A glutamate on a helix, next to a run of nonpolar side chains, was the most distinctive residue of the site. The target was a bifunctional inhibitor/plant lipid transfer protein/seed storage helical domain-containing protein from a flowering plant, and the binder was an antibody Fv. All structures and outcomes were computed, and none was measured experimentally.

Target sequence: MAIMNINSMMVLAFFAMTGILISSDHVARGQGCQGDLQGLITQCARFVQRAGPQKDPSQECCSVIKSVDIPCVCKYITGEIEAVVDMGKVVHVAASCGKPLDHGMKCGSYTVP

Starting design: VH: QVQLQESGPGLVKPSETLSLTCTVSGFSVSGGSWHWVRQAPGKGLEWLGVILKNGLIIYNTPFTSRLTISVDTSKNQFSLKLSSVTAADTAVYYCARSREQYLDHWGQGTLVTVSS VL: EIVLTQSPDFQSVTPKEKVTITCRASQSVLKYLHWYQQKPDQSPKLLIKHASTLVSGIPSRFSGSGSGTDFTLTINSLEAEDAATYYCQQGPIILWTFGQGTKLEIK

Numbering ran sequentially along each chain. At the start, heavy-chain S33 and S98 hydrogen-bonded to that glutamate, target E80, while heavy-chain L52 and Q101 rested against target I81 and V84, respectively. Heavy-chain I58 and light-chain I94 and L95 gathered around target I41, and CDR-L1 reached the target loop carrying Q49 and A51.

Trial 1, heavy-chain G55H with light-chain V29W, was predicted to diminish binding. The original residues had only grazed target H26 and A51, respectively, and the variant could not be placed reliably. Added bulk at either position may have disturbed a binder loop.

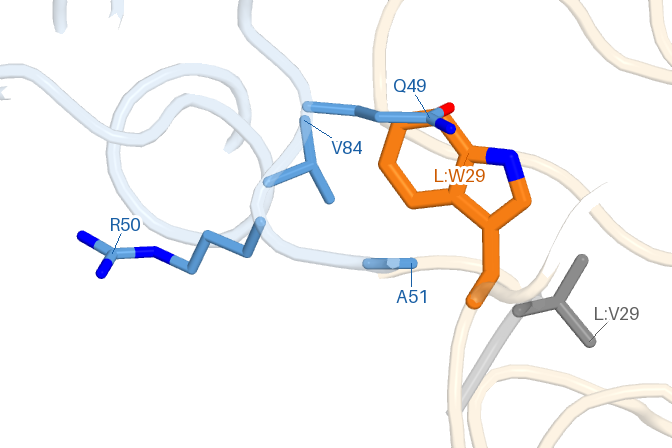
Light-chain V29W overlaid on the starting pose near target Q49, R50, A51 and V84, with the old side chain gray, the new one orange and target residues blue. Throughout, dashed lines are the polar contacts of just the one model drawn; a bond that most other predictions lack is treated as absent in the text.

In trial 2, heavy-chain S33H and light-chain Y32V were predicted to diminish binding. The serine had hydrogen-bonded to target E80, whereas the tyrosine had only brushed target A83. No dependable pose emerged, and the two effects could not be separated.

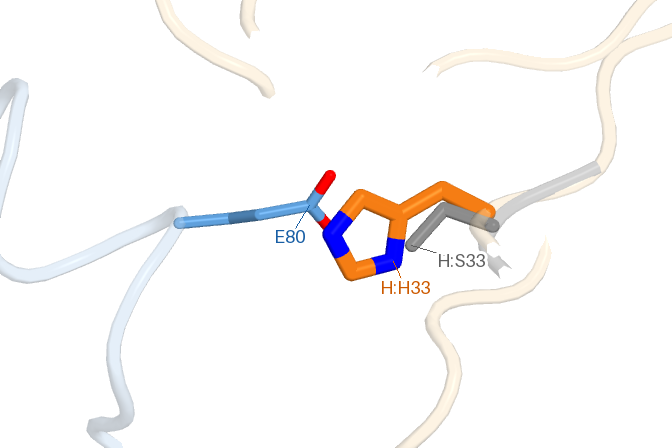
Heavy-chain S33H overlaid on the starting pose beside target E80.

Heavy-chain I58E, in trial 3, was predicted to diminish binding. Isoleucine had lain against target I41, and the variant's placement was uncertain. A charged carboxylate was probably a poor partner for that hydrophobic surface.

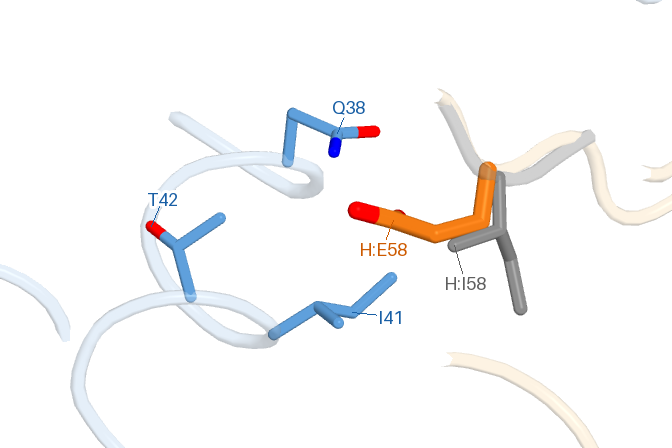
Heavy-chain I58E overlaid on the starting pose near target Q38, I41 and T42.

Trial 4 introduced heavy-chain S33R, which was predicted to diminish binding. Arginine could in principle have replaced serine's hydrogen bond to target E80 with a salt bridge, but no reliable pose supported this. Its length may have outweighed its complementary charge.

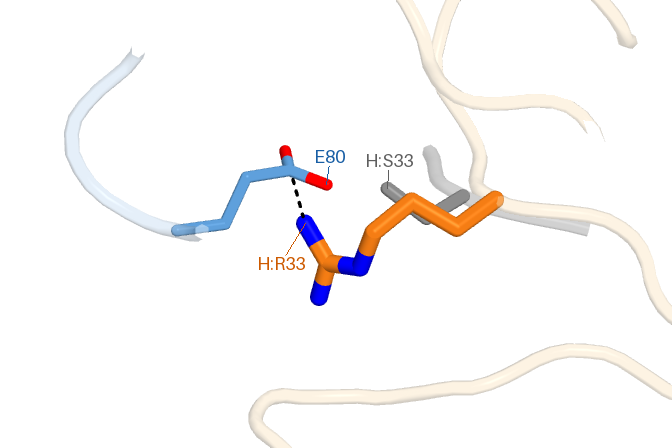
Heavy-chain S33R beside target E80.

With light-chain S28M in trial 5, predicted binding diminished. Serine had skimmed target Q49, A51 and G52, and the variant had no settled pose. Such faint contacts did not explain the loss.

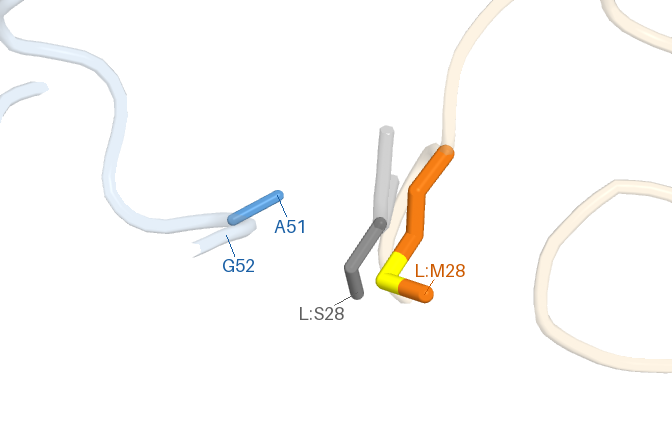
Light-chain S28M near target A51 and G52.

Trial 6, heavy-chain S33D, was predicted to diminish binding. A hydroxyl that had bonded to target E80 became a carboxylate, which would be expected to repel it, although the pose was too uncertain to show this.

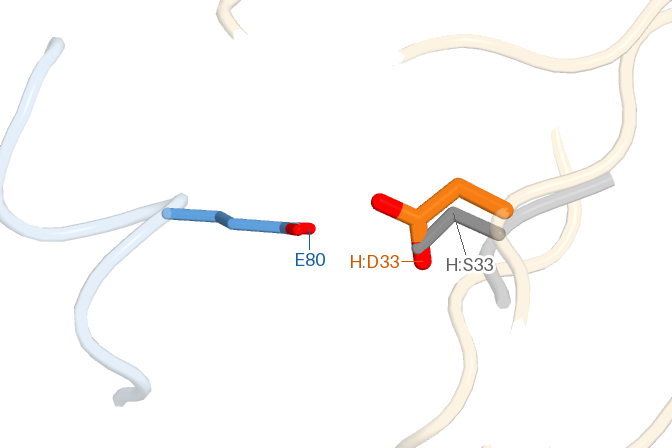
Heavy-chain S33D beside target E80.

Trial 7 introduced heavy-chain I57P, which was predicted to boost binding. Isoleucine had leaned on target V27 and made a backbone hydrogen bond to target Q31. With proline the pose shifted, the backbone bonded to target Q38 instead, and light-chain I94 gained contact with target V85. Proline's ring restricts the backbone and may have held CDR-H2 in a suitable shape. This variant became the working design.

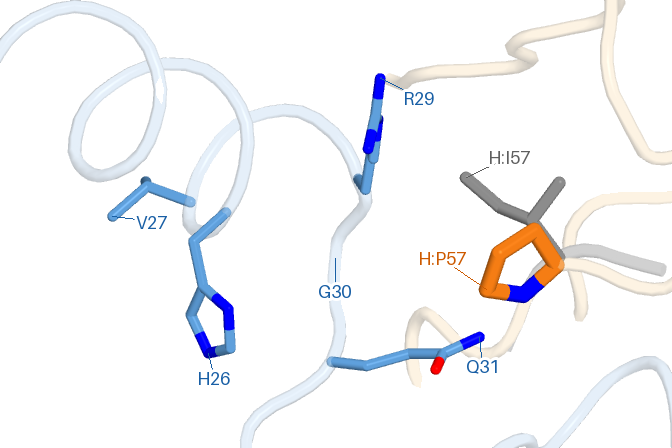
Heavy-chain I57P near target H26, V27, R29, G30 and Q31.

Heavy-chain L56G and light-chain Y32N, in trial 8, were predicted to diminish binding sharply. The leucine had scarcely reached target I81 and the tyrosine had no lasting contact, yet the variant lacked a dependable pose. Lost support within the binder's loops was one possible cause.

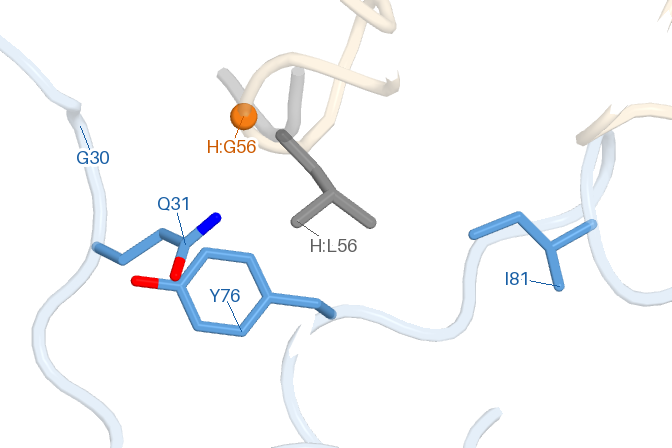
Heavy-chain L56G overlaid on the working design's pose near target G30, Q31, Y76 and I81.

Trial 9 paired heavy-chain S33Y and L52Y, and predicted binding diminished greatly. Serine had bonded to target E80, and leucine had fitted against target E80 and I81. The variant could not be placed with confidence, perhaps because two aromatic rings crowded this area.

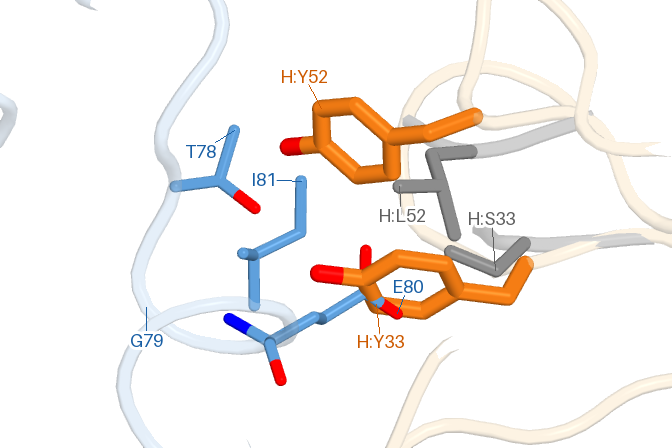
Heavy-chain L52Y and S33Y overlaid on the working design's pose near target T78, G79, E80 and I81.

In trial 10, light-chain P92S and I94L were predicted to boost binding greatly. Position 92 only grazed target V84 before and after. At position 94, isoleucine had contacted target V85, whereas leucine, in a shifted pose, reached target I41, V84 and V85. Leucine's different branching plausibly suited this nonpolar patch, though removing proline could also have let CDR-L3 adjust. Both substitutions entered the working design.

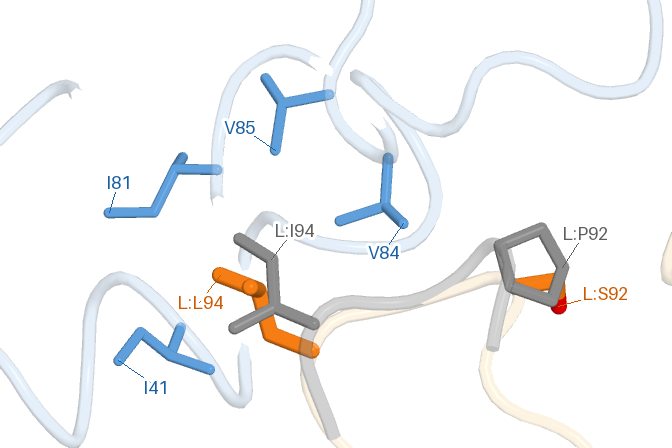
Light-chain I94L and P92S near target I41, I81, V84 and V85.

Trial 11, heavy-chain L56R with light-chain L95M, was predicted to diminish binding substantially. Arginine lay against target Y76 where leucine had brushed target L37 and I81, while methionine kept only faint contact with target I41 and T42. Light-chain L94 traded target I41 for I81, heavy-chain P57 lost its bond to target Q38, and heavy-chain T61 left target T42. A looser hold on the helix carrying target I41 was the likely cost.

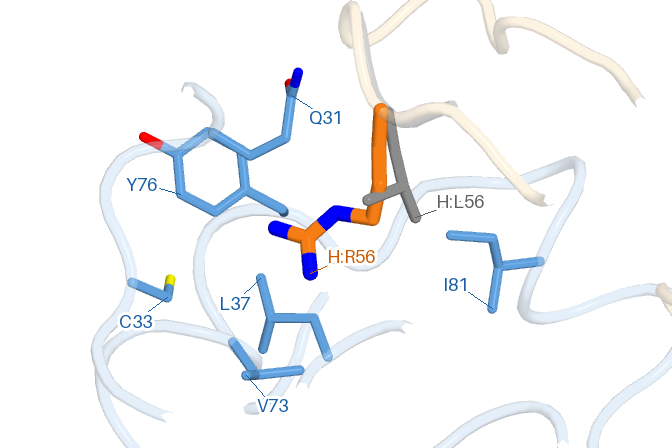
Heavy-chain L56R near target Q31, L37, Y76 and I81.

Heavy-chain Y59N and light-chain Y32L, in trial 12, were predicted to boost binding. Asparagine kept the backbone hydrogen bond to target Q38 but gave up tyrosine's packing there. Light-chain position 32 exchanged a glancing contact with target A83 for one with V84. These contacts left the gain unexplained, and both substitutions were carried into the working design.

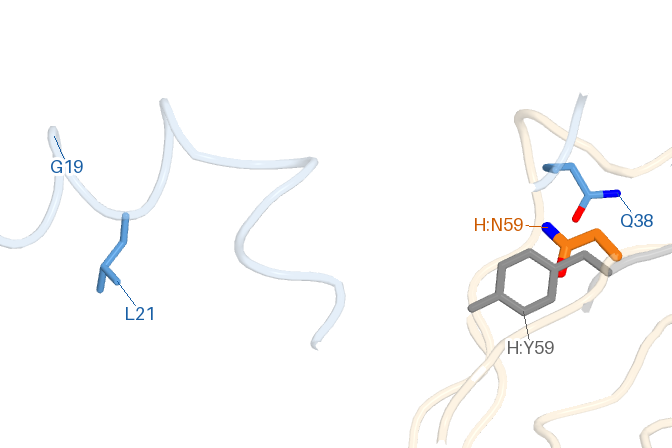
Heavy-chain Y59N near target G19, L21 and Q38.

Trial 13 combined heavy-chain L56F and N59Y, leaving predicted binding about the same. Position 56 moved from target Q31 to the nonpolar L37 and I41, and tyrosine again lay against target Q38 with the backbone bond intact. The extra packing brought no net benefit, so the working design stood.

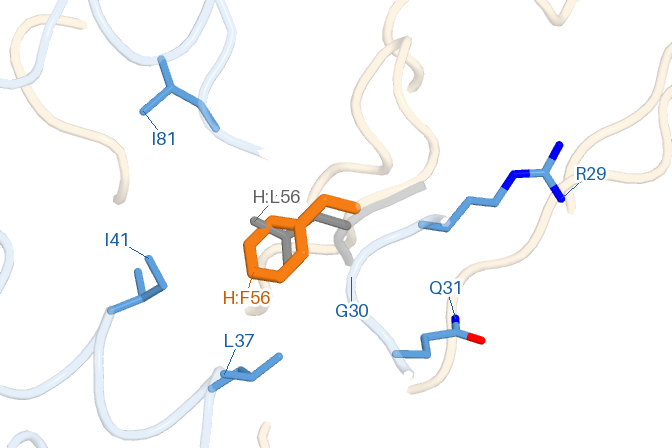
Heavy-chain L56F near target Q31, L37, I41 and I81.

With heavy-chain L52R and light-chain L30P in trial 14, predicted binding diminished sharply. Arginine retained contact with target I81 and formed a salt bridge to target E80. Heavy-chain Q101 also gained a bond to that glutamate's backbone, and light-chain L94 reached target I81. However, proline lost leucine's contact with target A51, and heavy-chain N54 lost its bond to the backbone of target Y76. These losses, or strain from the proline, may have outweighed the gains.

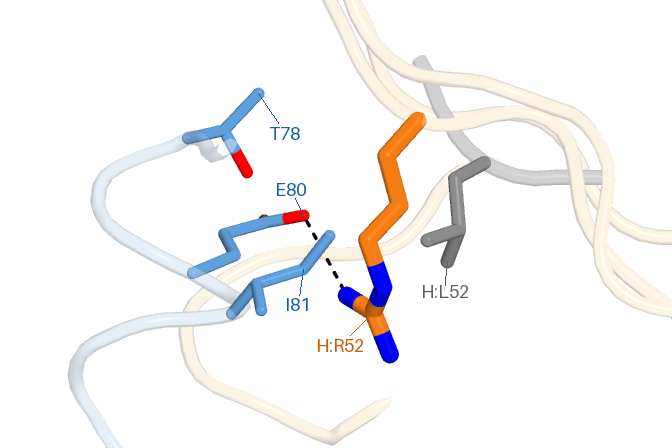
Heavy-chain L52R near target T78, E80 and I81.

In trial 15, heavy-chain S98R and light-chain I93S were predicted to leave binding essentially unchanged. Arginine turned what was by then a marginal contact with target E80 into a salt bridge. Light-chain position 93 lost its slight contacts with target Q49 and V84, while light-chain L94 gained target I81. The cost of stripping water from the charges, or the second substitution, may have offset the bridge. Neither substitution was kept.

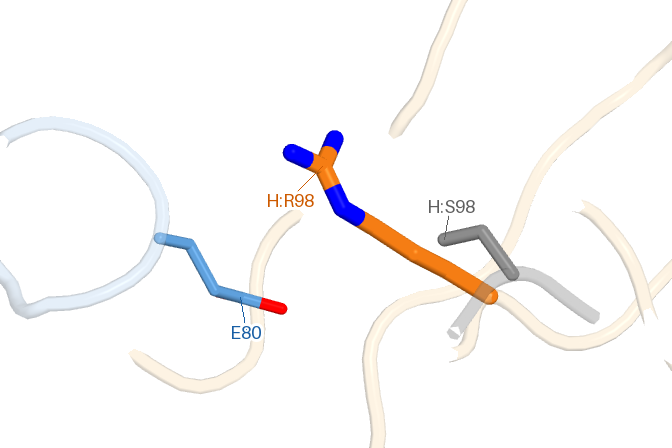
Heavy-chain S98R beside target E80.

Trial 16, heavy-chain L56I with light-chain L32V, was predicted to diminish binding. The heavy-chain leucine had rested on target Q31 and the light-chain leucine had grazed target V84. The pose shifted and neither replacement held a steady contact, possibly because both branch closer to the backbone.

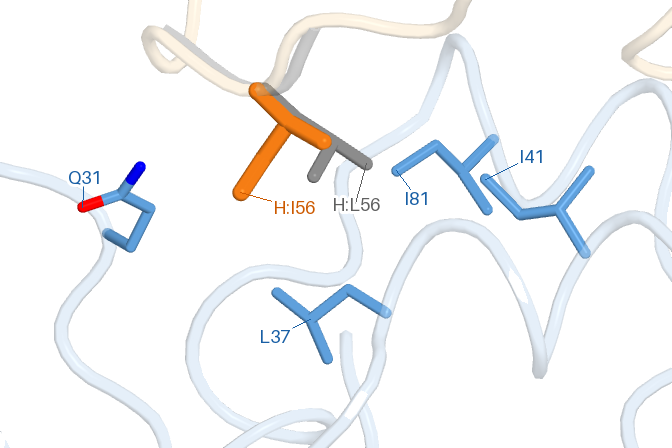
Heavy-chain L56I near target Q31, L37, I41 and I81.

Heavy-chain S33H and I58S, in trial 17, were predicted to diminish binding greatly. They replaced a hydrogen-bond partner of target E80 and a hydrophobic partner of target I41, and no reliable pose remained. Crowding at the first position and lost packing at the second were both plausible.

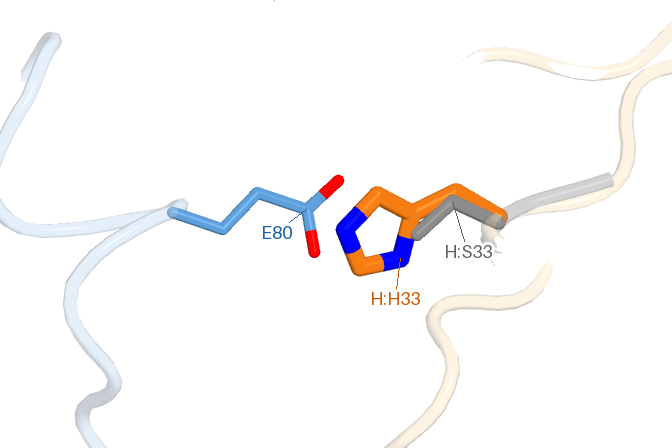
Heavy-chain S33H overlaid on the working design's pose beside target E80.

Trial 18 paired heavy-chain N54T and Q101V, which were predicted to diminish binding substantially. Threonine stayed against target T78 but lost asparagine's bond to the backbone of target Y76, and valine only skimmed target V84 where glutamine had packed. Heavy-chain S98 gained a bond to target E80 without making up the difference. The shorter side chains may have lacked the necessary reach.

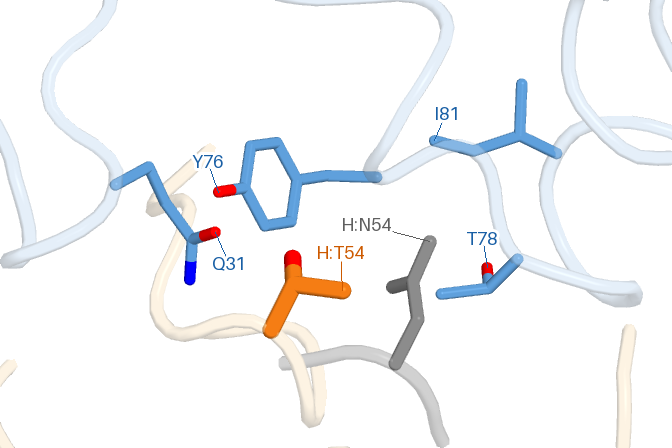
Heavy-chain N54T near target Q31, Y76, T78 and I81.

The best design overall was the working design from trial 12, carrying heavy-chain I57P and Y59N and light-chain Y32L, P92S and I94L. It had a confidently modelled interface and was predicted to bind far better than the start.

Final design: VH: QVQLQESGPGLVKPSETLSLTCTVSGFSVSGGSWHWVRQAPGKGLEWLGVILKNGLPINNTPFTSRLTISVDTSKNQFSLKLSSVTAADTAVYYCARSREQYLDHWGQGTLVTVSS VL: EIVLTQSPDFQSVTPKEKVTITCRASQSVLKLLHWYQQKPDQSPKLLIKHASTLVSGIPSRFSGSGSGTDFTLTINSLEAEDAATYYCQQGSILLWTFGQGTKLEIK

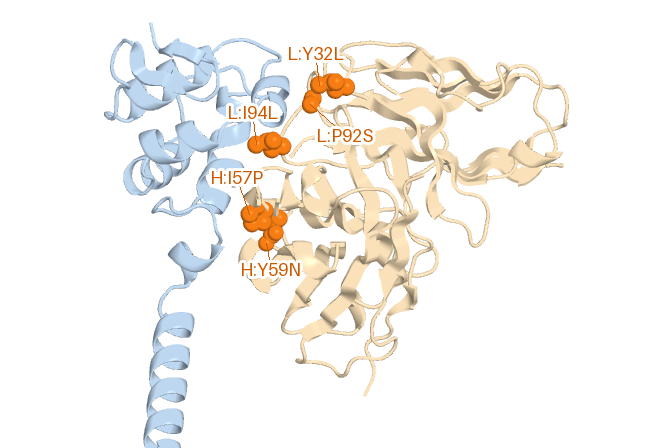
The whole final complex, with the target pale blue, the binder pale orange and side chains that differ from the start as orange spheres.

For this target, the predictions favored medium-sized aliphatic side chains over the nonpolar helical surface: heavy-chain L52 on target I81, heavy-chain I58 on target I41, light-chain L94 on target I41 and V84, and light-chain L95 on target I41 and T42. Heavy-chain Q101 also covered target V84, and light-chain L30 met target A51.

Hydrogen bonds surrounded this patch, from heavy-chain S33 to target E80, heavy-chain N54 to the backbone of target Y76, and light-chain Q27 to target Q49. The backbones of heavy-chain G55 and N59 bonded to target Q31 and Q38, in a loop where proline was favored at position 57.

The predictions preferred a small, neutral hydroxyl at heavy-chain position 33, disfavoring both charges tried there and glutamate at heavy-chain position 58. Paired substitutions argued, less directly, against rings at heavy-chain position 33, shortening heavy-chain N54 or Q101, and replacing heavy-chain L52 or light-chain L30 or L95. Neither variant that formed a salt bridge to target E80 improved predicted binding, so the favored arrangement remained a serine at that glutamate with close hydrophobic packing beside it.